# Editing a nanobody against a Schlafen AlbA-2 domain protein

The target is a bacterial Schlafen AlbA-2 domain-containing protein.

Target sequence: MNSETNRIEYKQELIDDLEKEAIAFLNYHEGGVIYIGIDKTGKAVGVSDIDGDMLKIKDRLKNNIMPSCLGLFDVSVEGVDSKNVIKITLASGTEKPYYIKKLGMSERGTFIRVGTSAEPMPVKMIESLFAKRTRNSIGKIKSPNQNLTFEQLKIYYEGSGKTLNQQFTSNLELITEEGEYNYVAYLLADTNGISVKVAKYNGFDRVDLTENNEYGYCSLIKATKQVLFITIIPRKCHLNLSSLMIELRLHHLAVCHKA

Starting nanobody (both chains are numbered sequentially): QVQLVESGGGLVQAGGSLRLSCAASGFSSDIYELAWYRQAPGKEREWVAAILIPGDIIKYADSVKGRFTISRDNAKNTVYLQMNSLKPEDTAVYYCYVESTDDYWGQGTQVTVSA

Co-folded model of the target and the binder:
């Protein structure tokens, strides 16, 4: 075999670092391959218990990595120089960041491939990937209340010289694929049962806090249209809006679509 | 709008040097990785060098170690590839790669190394 690359990792035997290497590839834009039974020089040494090690690998990847990476890996046997080796193929994951379950989403449990090595993922990258993942998922969460009204939203758009058409829930991405109101719709409805805290920053980073306010009900529409916001929710809130607040800072101008 | 503008490619004799530049603009998020890739005619694109930010962890492909140097200038949002002791095997289109919240590729710059 040739030398290791940015997409190829060699392991002489199955060791404790399996999850670290797999996570690094799941978080990497190209994915990659881990060979078990090849030394660092690319020489095949083989695996003594192929079937046993394949079962251990599948079990460890299934149970020890968050979020689930099922469907993102394949474990097979390959013949190299008259030796049997295990080939673990890993896709680039779509729900980054991936991390070791027991260590959590931290620099200790989260890794990224850099050249031929798995490196701890920087904290700011972890936070940014998690915010993006949360933003992408919030439109998929079904609203706890399906009896929603949007008169304040209509008034807001009329004040901007626009009229919401009858397809506004679809056009503004307020419904799930199943056609039910999503959690964005719940937050933008005339009434909801939640307090939303908004932190306002000067500029596009989180350095200069200029406001830290708590908004009820439909006030969020005004906040998202005029400044980049971070909404800070008390830990007692049963909804984890800290992820929503990060998402609002990044891109929630798109939730309130101006056609 | 994100833009990656590569420059510095060209024709050079074996043993010569070139310095590639990639100017990055329009990013609203932090940049986490800067890299160079290359693609020779009829071959798959291959990784050449990368910088992980922060910490400036730098890695090279074995084929270019000791000959190529990747670097960056944060003030100008620019990544460089200094290529020394060039060989005909280094002939390829060189691509700048930037990872932030999403990944971005440059259009490529041709490097041709004559015997």
């Amino acid at each position: 075999m040739n030398s290791e690359t940015n997409r190829i990792e060699y392991k002489q035997e199955l060791i404790d670092d399996l999850e670290k290497e797999a996570i690094a590839f799941l978080n990497y834009h190209e994915g990659g391959v881990i060979y078990i039974g090849i030394d660092k020089t690319g020489k095949a040494v083989g695996v003594s218990d192929i079937d046993g090690d394949m079962l251990k690998i599948k079990d460890r990847l299934k149970n020890n990595i968050m979020p689930s990476c099922l469907g993102l890996f394949d474990v097979s046997v390959e013949g190299v120089d008259s030796k049997n080796v295990i080939k673990i193929t890993l896709a680039s994951g779509t729900e980054k960041p991936y991390y070791i379950k027991k260590l959590g989403m931290s620099e200790r449990g989260t890794f990224i491939r850099v050249g031929t090595s798995a490196e701890p993922m920087p904290v700011k990258m972890i936070e940014s990937l998690f915010a993006k993942r949360t933003r992408n998922s919030i439109g998929k969460i079904k609203s706890p209340n399906q009896n929603l009204t949007f008169e304040q939203l209509k008034i807001y758009y009329e004040g901007s010289g626009k009229t919401l058409n009858q397809q506004f829930t679809s056009n503004l991405e307020l419904i799930t694929e199943e056609g039910e109101y999503n959690y964005v719709a719940y937050l933008l409805a005339d009434t909801n049962g939640i307090s939303v805290k908004v932190a306002k920053y000067n500029g596009f980073d989180r350095v200069d806090l200029t406001e830290n306010n708590e908004y009820g009900y439909c006030s969020l529409i005004k906040a998202t249209k005029q400044v980049l916001f971070i909404t800070i929710i008390p830990r007692k809130c049963h909804l984890n809006l800290s992820s929503l607040m990060i998402e609002l800072r990044l891109h929630h101008l798109a939730v309130c679509h101006k056609a | 709008q994100v833009q990656l503008v590569e420059s510095g490619g060209g024709l050079v004799q074996a043993g010569g040097s070139l310095r590639l530049s990639c100017a990055a603009s329009g990013f609203s998020s932090d940049i986490y990785e800067l890299a160079w890739y290359r693609q020779a005619p009829g071959k798959e694109r291959e990784w050449v060098a990368a910088i992980l930010i922060p910490g400036d962890i730098i890695k090279y492909a074995d084929s270019v170690k000791g000959r190529f140097t990747i670097s960056r200038d944060n003030a100008k949002n620019t990544v460089y590839l200094q290529m020394n002791s060039l060989k005909p095997e280094d002939t390829a289109v060189y691509y700048c790669y930037v990872e932030s919240t999403d990944d971005y590729w440059g259009q490529g710059t041709q490097v041709t190394v004559s015997a």

All structures and binding effects described here come from computation, not from measurement.

## Trial 1

The nanobody's CDR3 receives Y97F, E99Q and S100I. Y97 hydrogen-bonds to target H29, E99 grazes target H29 and M125, and S100 has no steady partner. Predicted binding is improved, and this variant becomes the working design. F97 rests against H29 without the hydrogen bond, I100 brushes M125, and binder T101 gains contact with target L129. Extra nonpolar contact may help, but no single edit can be credited.

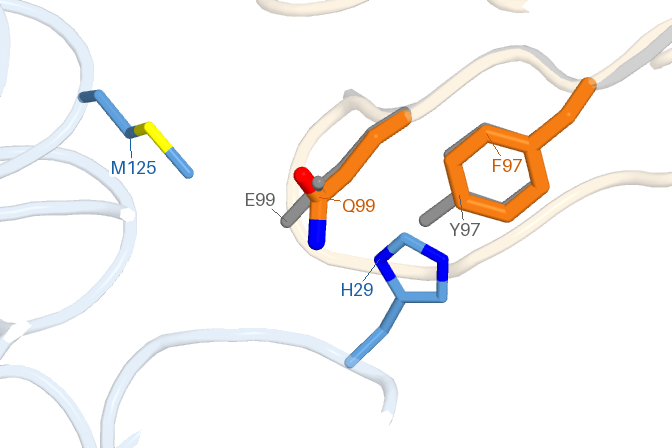
Y97F and E99Q near target H29 and M125, with the old binder laid onto the new pose (old side chains gray, new ones orange, target residues blue). Dashes in these pictures mark polar contacts in a single prediction; some don't hold up in repeat predictions, and the text doesn't count them.

## Trial 2

S29Y and D30Q alter CDR1, and T101E alters CDR3. S29 is free, D30 forms a salt bridge with target K124, and T101 lies against target S128 and L129. Predicted binding is essentially unchanged, so the edits are dropped. Y29 reaches target H252 and E101 pairs with target R135, gains perhaps offset by losing K124 and L129.

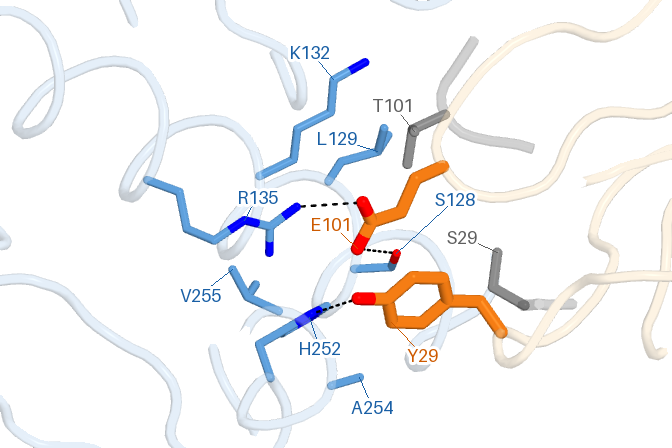
T101E and S29Y with target S128, K132, R135 and H252.

## Trial 3

F97Y and Q99E restore two starting residues beside target H29, while T101V replaces the threonine on target S128 and L129. The predicted effect is neutral, and the working design stands. Y97 and E99 both hydrogen-bond to H29, and V101 meets S128 and target K132. Extra hydrogen bonds at an exposed site may earn little, since they replace bonds to water.

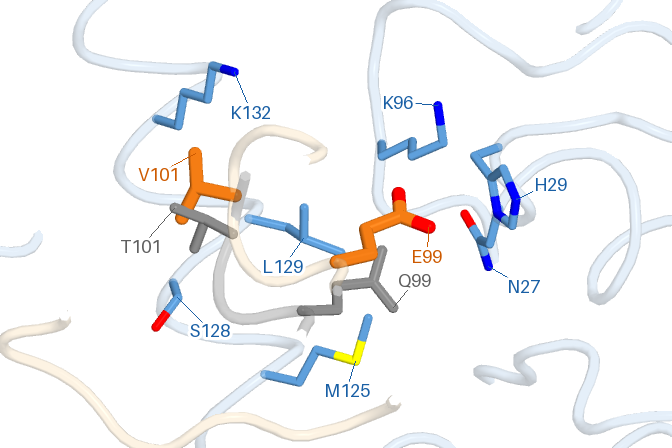
T101V and Q99E with target H29, S128, L129 and K132.

## Trial 4

This trial combines Y32R and D103P. Y32, in CDR1, covers target K124, M125 and S128 and hydrogen-bonds there; D103, in CDR3, touches target H29. The modelled interface deteriorates sharply, and both edits are discarded. No reliable pose emerges. Arginine may be repelled by K124, or proline may distort CDR3.

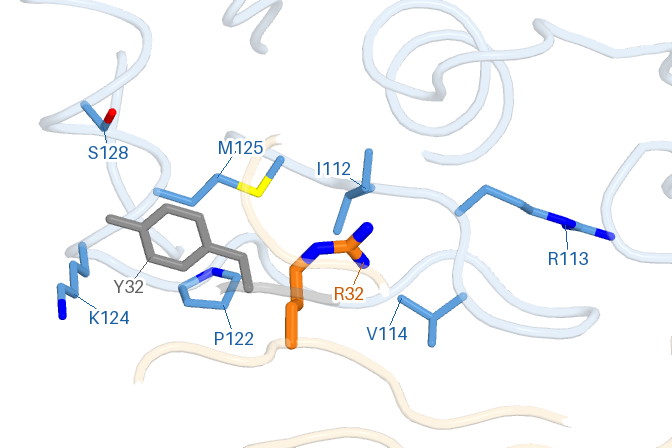
Y32R with target P122, K124, M125 and S128.

## Trial 5

Y32T, I57R and I100T each replace a largely nonpolar side chain. Y32 sits on the target's K124 helix, I57 in CDR2 leans on target E119, and I100 skims target M125. The predicted effect is strongly negative, and nothing is kept. The binder cannot be placed with confidence. Lost packing at 32 or 57 is a plausible cause.

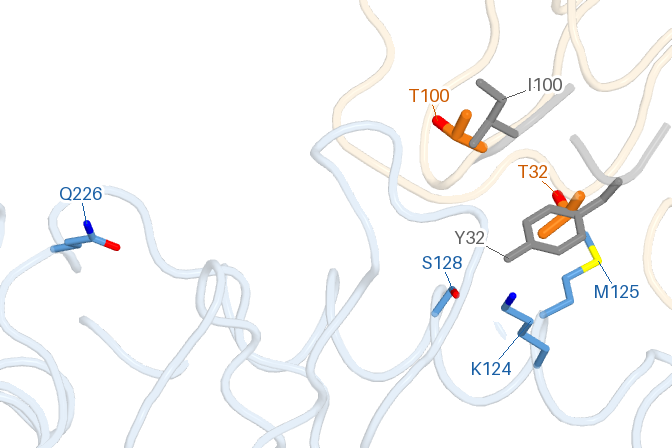
Y32T and I100T with target K124, M125 and S128.

## Trial 6

S29R changes a free CDR1 position, and K59Y a well-connected one in CDR2. K59 lies along target V114 and G115, hydrogen-bonds to target S117 and forms a salt bridge with target E119. The pair is predicted to impair binding severely and is dropped. The pose becomes uncertain. A rigid, neutral ring probably cannot replace lysine's flexible stem and charged tip.

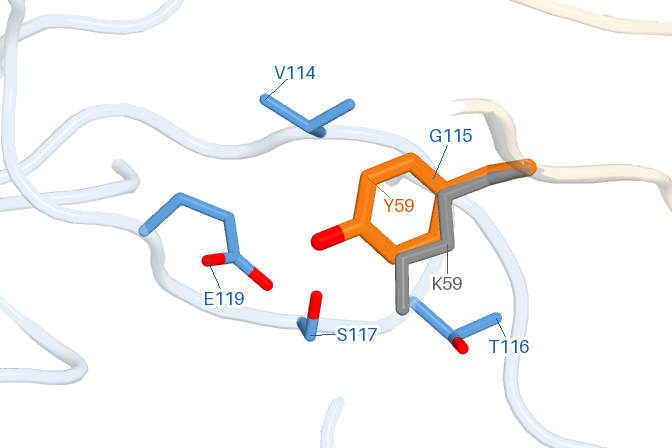
K59Y laid onto the earlier design's pose, with target V114, G115, S117 and E119.

## Trial 7

S29R returns alongside I100T. S29 has no lasting contact, and I100 only brushes target M125. Predicted binding stays about level, leaving the working design in place. R29 finds no partner, and T100 still brushes M125. Their tolerance here points to K59Y in trial 6, and to Y32T or I57R in trial 5.

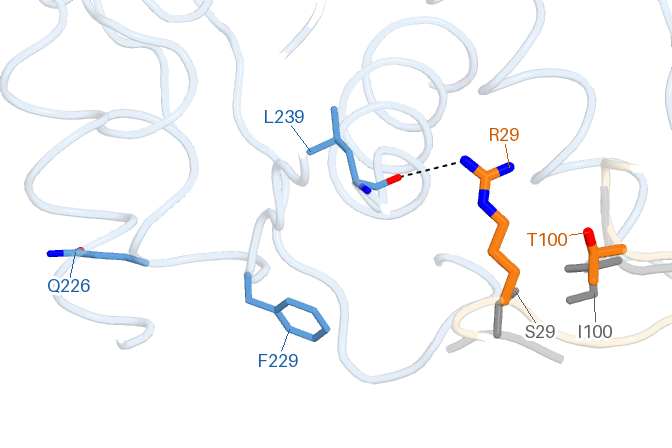
S29R and I100T with target Q226, F229 and L239.

## Trial 8

T101L and D103N both fall in CDR3, where T101 contacts target S128 and L129 and D103 contacts target H29. They are predicted to improve binding and join the working design. L101 spans S128, L129 and target K132, while N103 eases away from H29. Framework Y37 and W47 also gain target N6 and T116, respectively. Leucine probably covers the helix face better, though the edits are not separated.

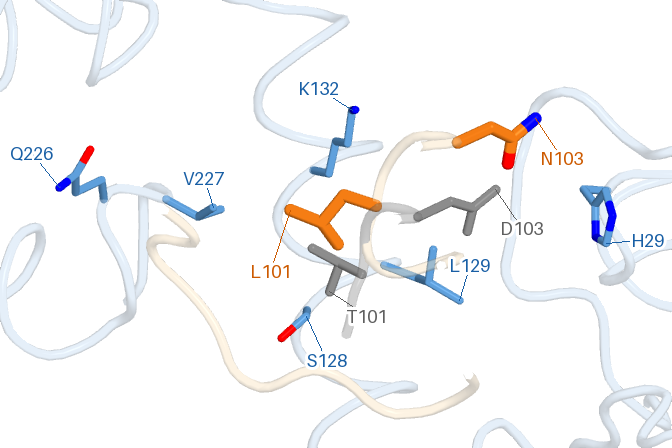
T101L and D103N with target H29, S128, L129 and K132.

## Trial 9

The edits are Y32Q, L52F and D102Q. Y32 rests on target K124 and M125, L52 in CDR2 on target V114 and P122, and D102 in CDR3 just reaches target K132. Predicted binding is greatly reduced, so none is retained. With no dependable pose, the cause is open: glutamine removes a ring at 32 and a charge at 102, and phenylalanine may crowd 52.

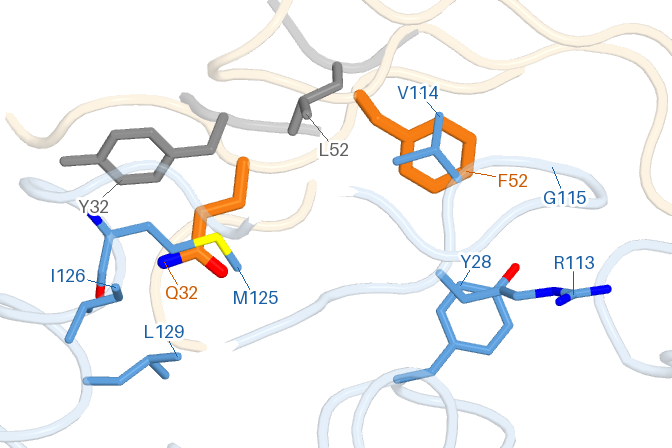
L52F and Y32Q laid onto the earlier design's pose, with target V114, G115 and M125.

## Trial 10

D30N and Y32P modify CDR1. D30 now lacks a steady partner, while Y32 contacts target K124 and M125. The predicted effect is negligible, and the working design is unchanged. N30 grazes K124, and P32 keeps the M125 contact. Position 32 may therefore need nonpolar surface more than an aromatic ring.

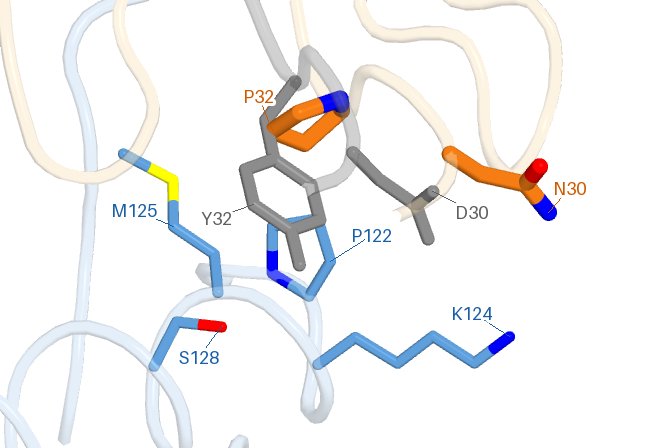
Y32P and D30N with target P122, K124, M125 and S128.

## Trial 11

Y32F, L52S and L101I touch all three CDRs. The old residues contact target K124 and M125, V114 and P122, and S128, L129 and K132, respectively. The modelled interface deteriorates, and the edits are set aside. F32 preserves tyrosine's packing, but S52 loses P122 and I101 loses L129. Thinner nonpolar coverage is a likely explanation.

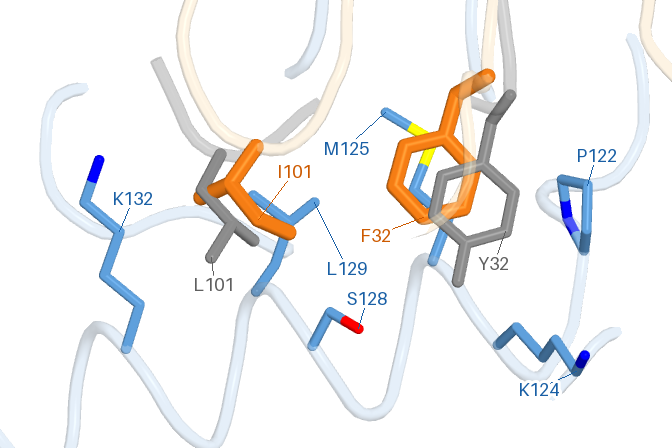
Y32F and L101I with target K124, M125, S128, L129 and K132.

## Trial 12

A50Y and L101Y introduce tyrosines. A50, in CDR2, lightly meets target V114 and G115, and L101 lies along target S128, L129 and K132. Predicted binding falls steeply, and neither is kept. No trustworthy pose is found. Either ring could be too bulky, especially where only an alanine sat before.

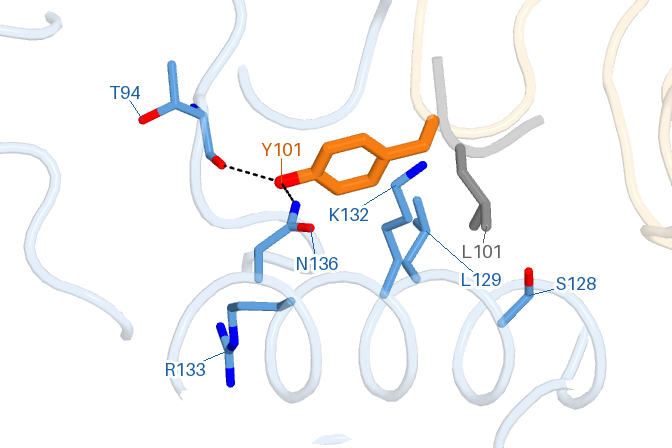
L101Y with target S128, L129, K132 and R133.

## Trial 13

CDR3 receives F97Y, Q99N and I100M. F97 rests on target H29, Q99 now hydrogen-bonds to H29 and the backbone of target N27, and I100 skims target M125 and L129. Predicted binding is about the same, so the working design stays. The shorter N99 loses those bonds and M100 has no steady contact, but Y97 bonds to H29, which may compensate.

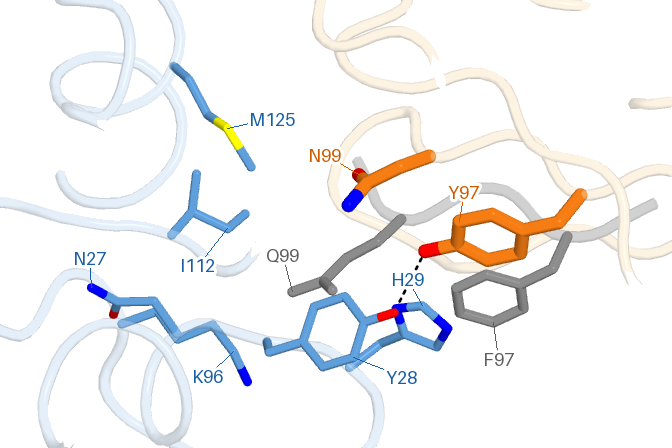
Q99N and F97Y with target N27, Y28, H29 and M125.

## Trial 14

L52M and I100L exchange one nonpolar residue for another. L52 contacts target V114 and P122, and I100 brushes target M125 and L129. The predicted effect is positive, and both enter the working design. M52 keeps the same partners, L100 grazes L129, and binder Q99 adds target Y28. Flexible methionine may fit more snugly, but the contacts do not clearly explain the gain.

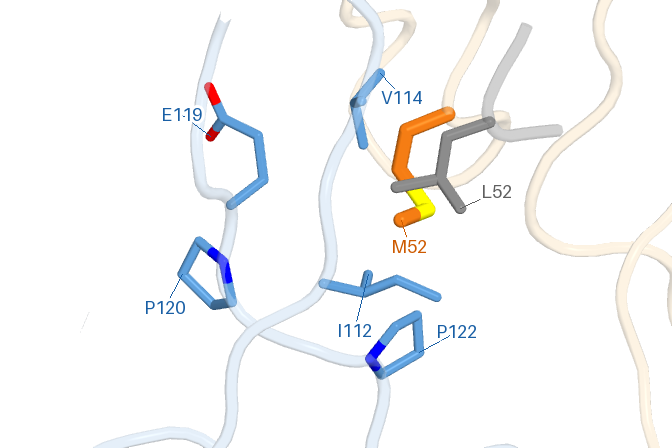
L52M with target I112, V114 and P122.

## Trial 15

F97Y is now paired with L101I. F97 lies against target H29, and L101 against target S128, L129 and K132. The pair is predicted to impair binding and is not adopted. Y97 bonds to H29, while I101 again misses L129. Since F97Y appeared in neutral trials, suspicion falls on isoleucine's shape. Losing L129 cannot be the whole story, because that also happens in trials 3 and 10.

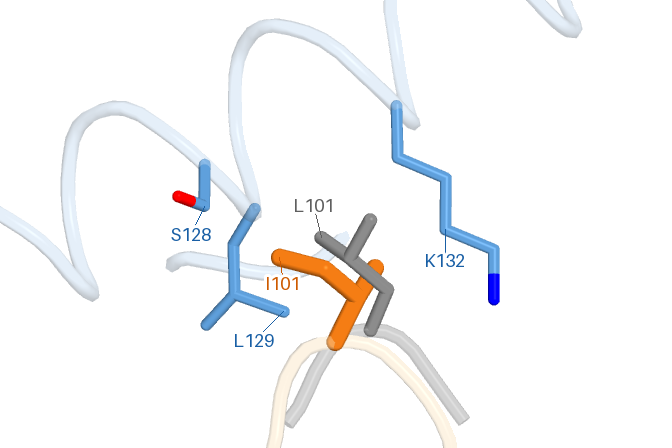
L101I with target S128, L129 and K132.

## Trial 16

M52L and I57D alter CDR2, where M52 contacts target V114 and P122 and I57 contacts target E119. Predicted binding is much reduced, and both are rejected. The pose shifts: L52 keeps only V114, D57 has no steady partner, and framework Y37 loses its hydrogen bonds to target H29 and E30. Leucine served at 52 earlier, so repulsion between D57 and E119 is the likelier cause.

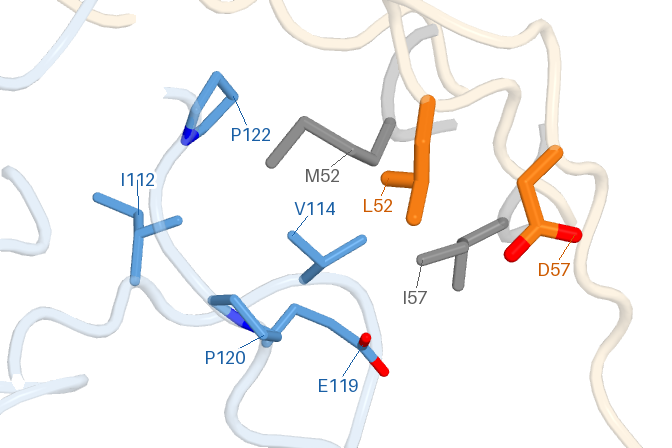
M52L and I57D with target V114, E119 and P122.

## Trial 17

Y32E and M52I change neighbors at the interface. Y32 covers target P122, K124 and M125, and M52 covers target V114 and P122. The predicted effect is strongly negative, so the working design is retained. The model settles on no credible pose. Glutamate may suit this largely nonpolar patch poorly despite nearby K124, and isoleucine's branching may add to the problem.

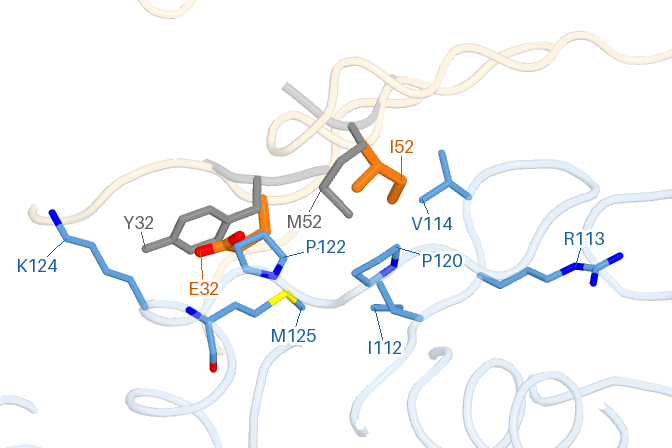
Y32E and M52I laid onto the earlier design's pose, with target V114, P122, K124 and M125.

## What the predictions favor

The best design comes from trial 14 and carries L52M, Y97F, E99Q, S100L, T101L and D103N. Its modelled interface is confident, and its predicted binding is far better than the starting nanobody's.

Final sequence: QVQLVESGGGLVQAGGSLRLSCAASGFSSDIYELAWYRQAPGKEREWVAAIMIPGDIIKYADSVKGRFTISRDNAKNTVYLQMNSLKPEDTAVYYCFVQLLDNYWGQGTQVTVSA

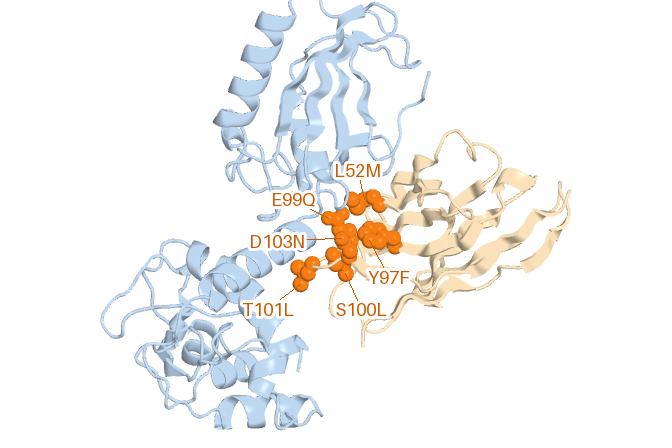
The final complex, with the target pale blue, the binder pale orange and side chains that differ from the start as orange spheres.

The predictions favor nonpolar coverage of target V114, P122 and M125, with methionine or leucine at binder position 52 and tyrosine at 32, where proline is also tolerated. On the target helix bearing S128, L129 and K132, they favor leucine at binder 101, beside D102's salt bridge to K132.

Target H29 accepts a ring at binder 97 and hydrogen bonds from Q99. The unedited framework contributes too, with Y37 bonding to target N6, Y28, H29 and E30, and W47 lying against target N6, G115 and T116. Binder I57 and K59 are best kept along the target's V114–E119 stretch, while binder positions 29, 30 and 100 appear permissive.

Because edits came in groups, the cautions are inferences. The predictions disfavor charged or small polar residues at binder 32, charge at 57, isoleucine at 101, serine or isoleucine at 52, and aromatic rings at 50, 52, 59 or 101.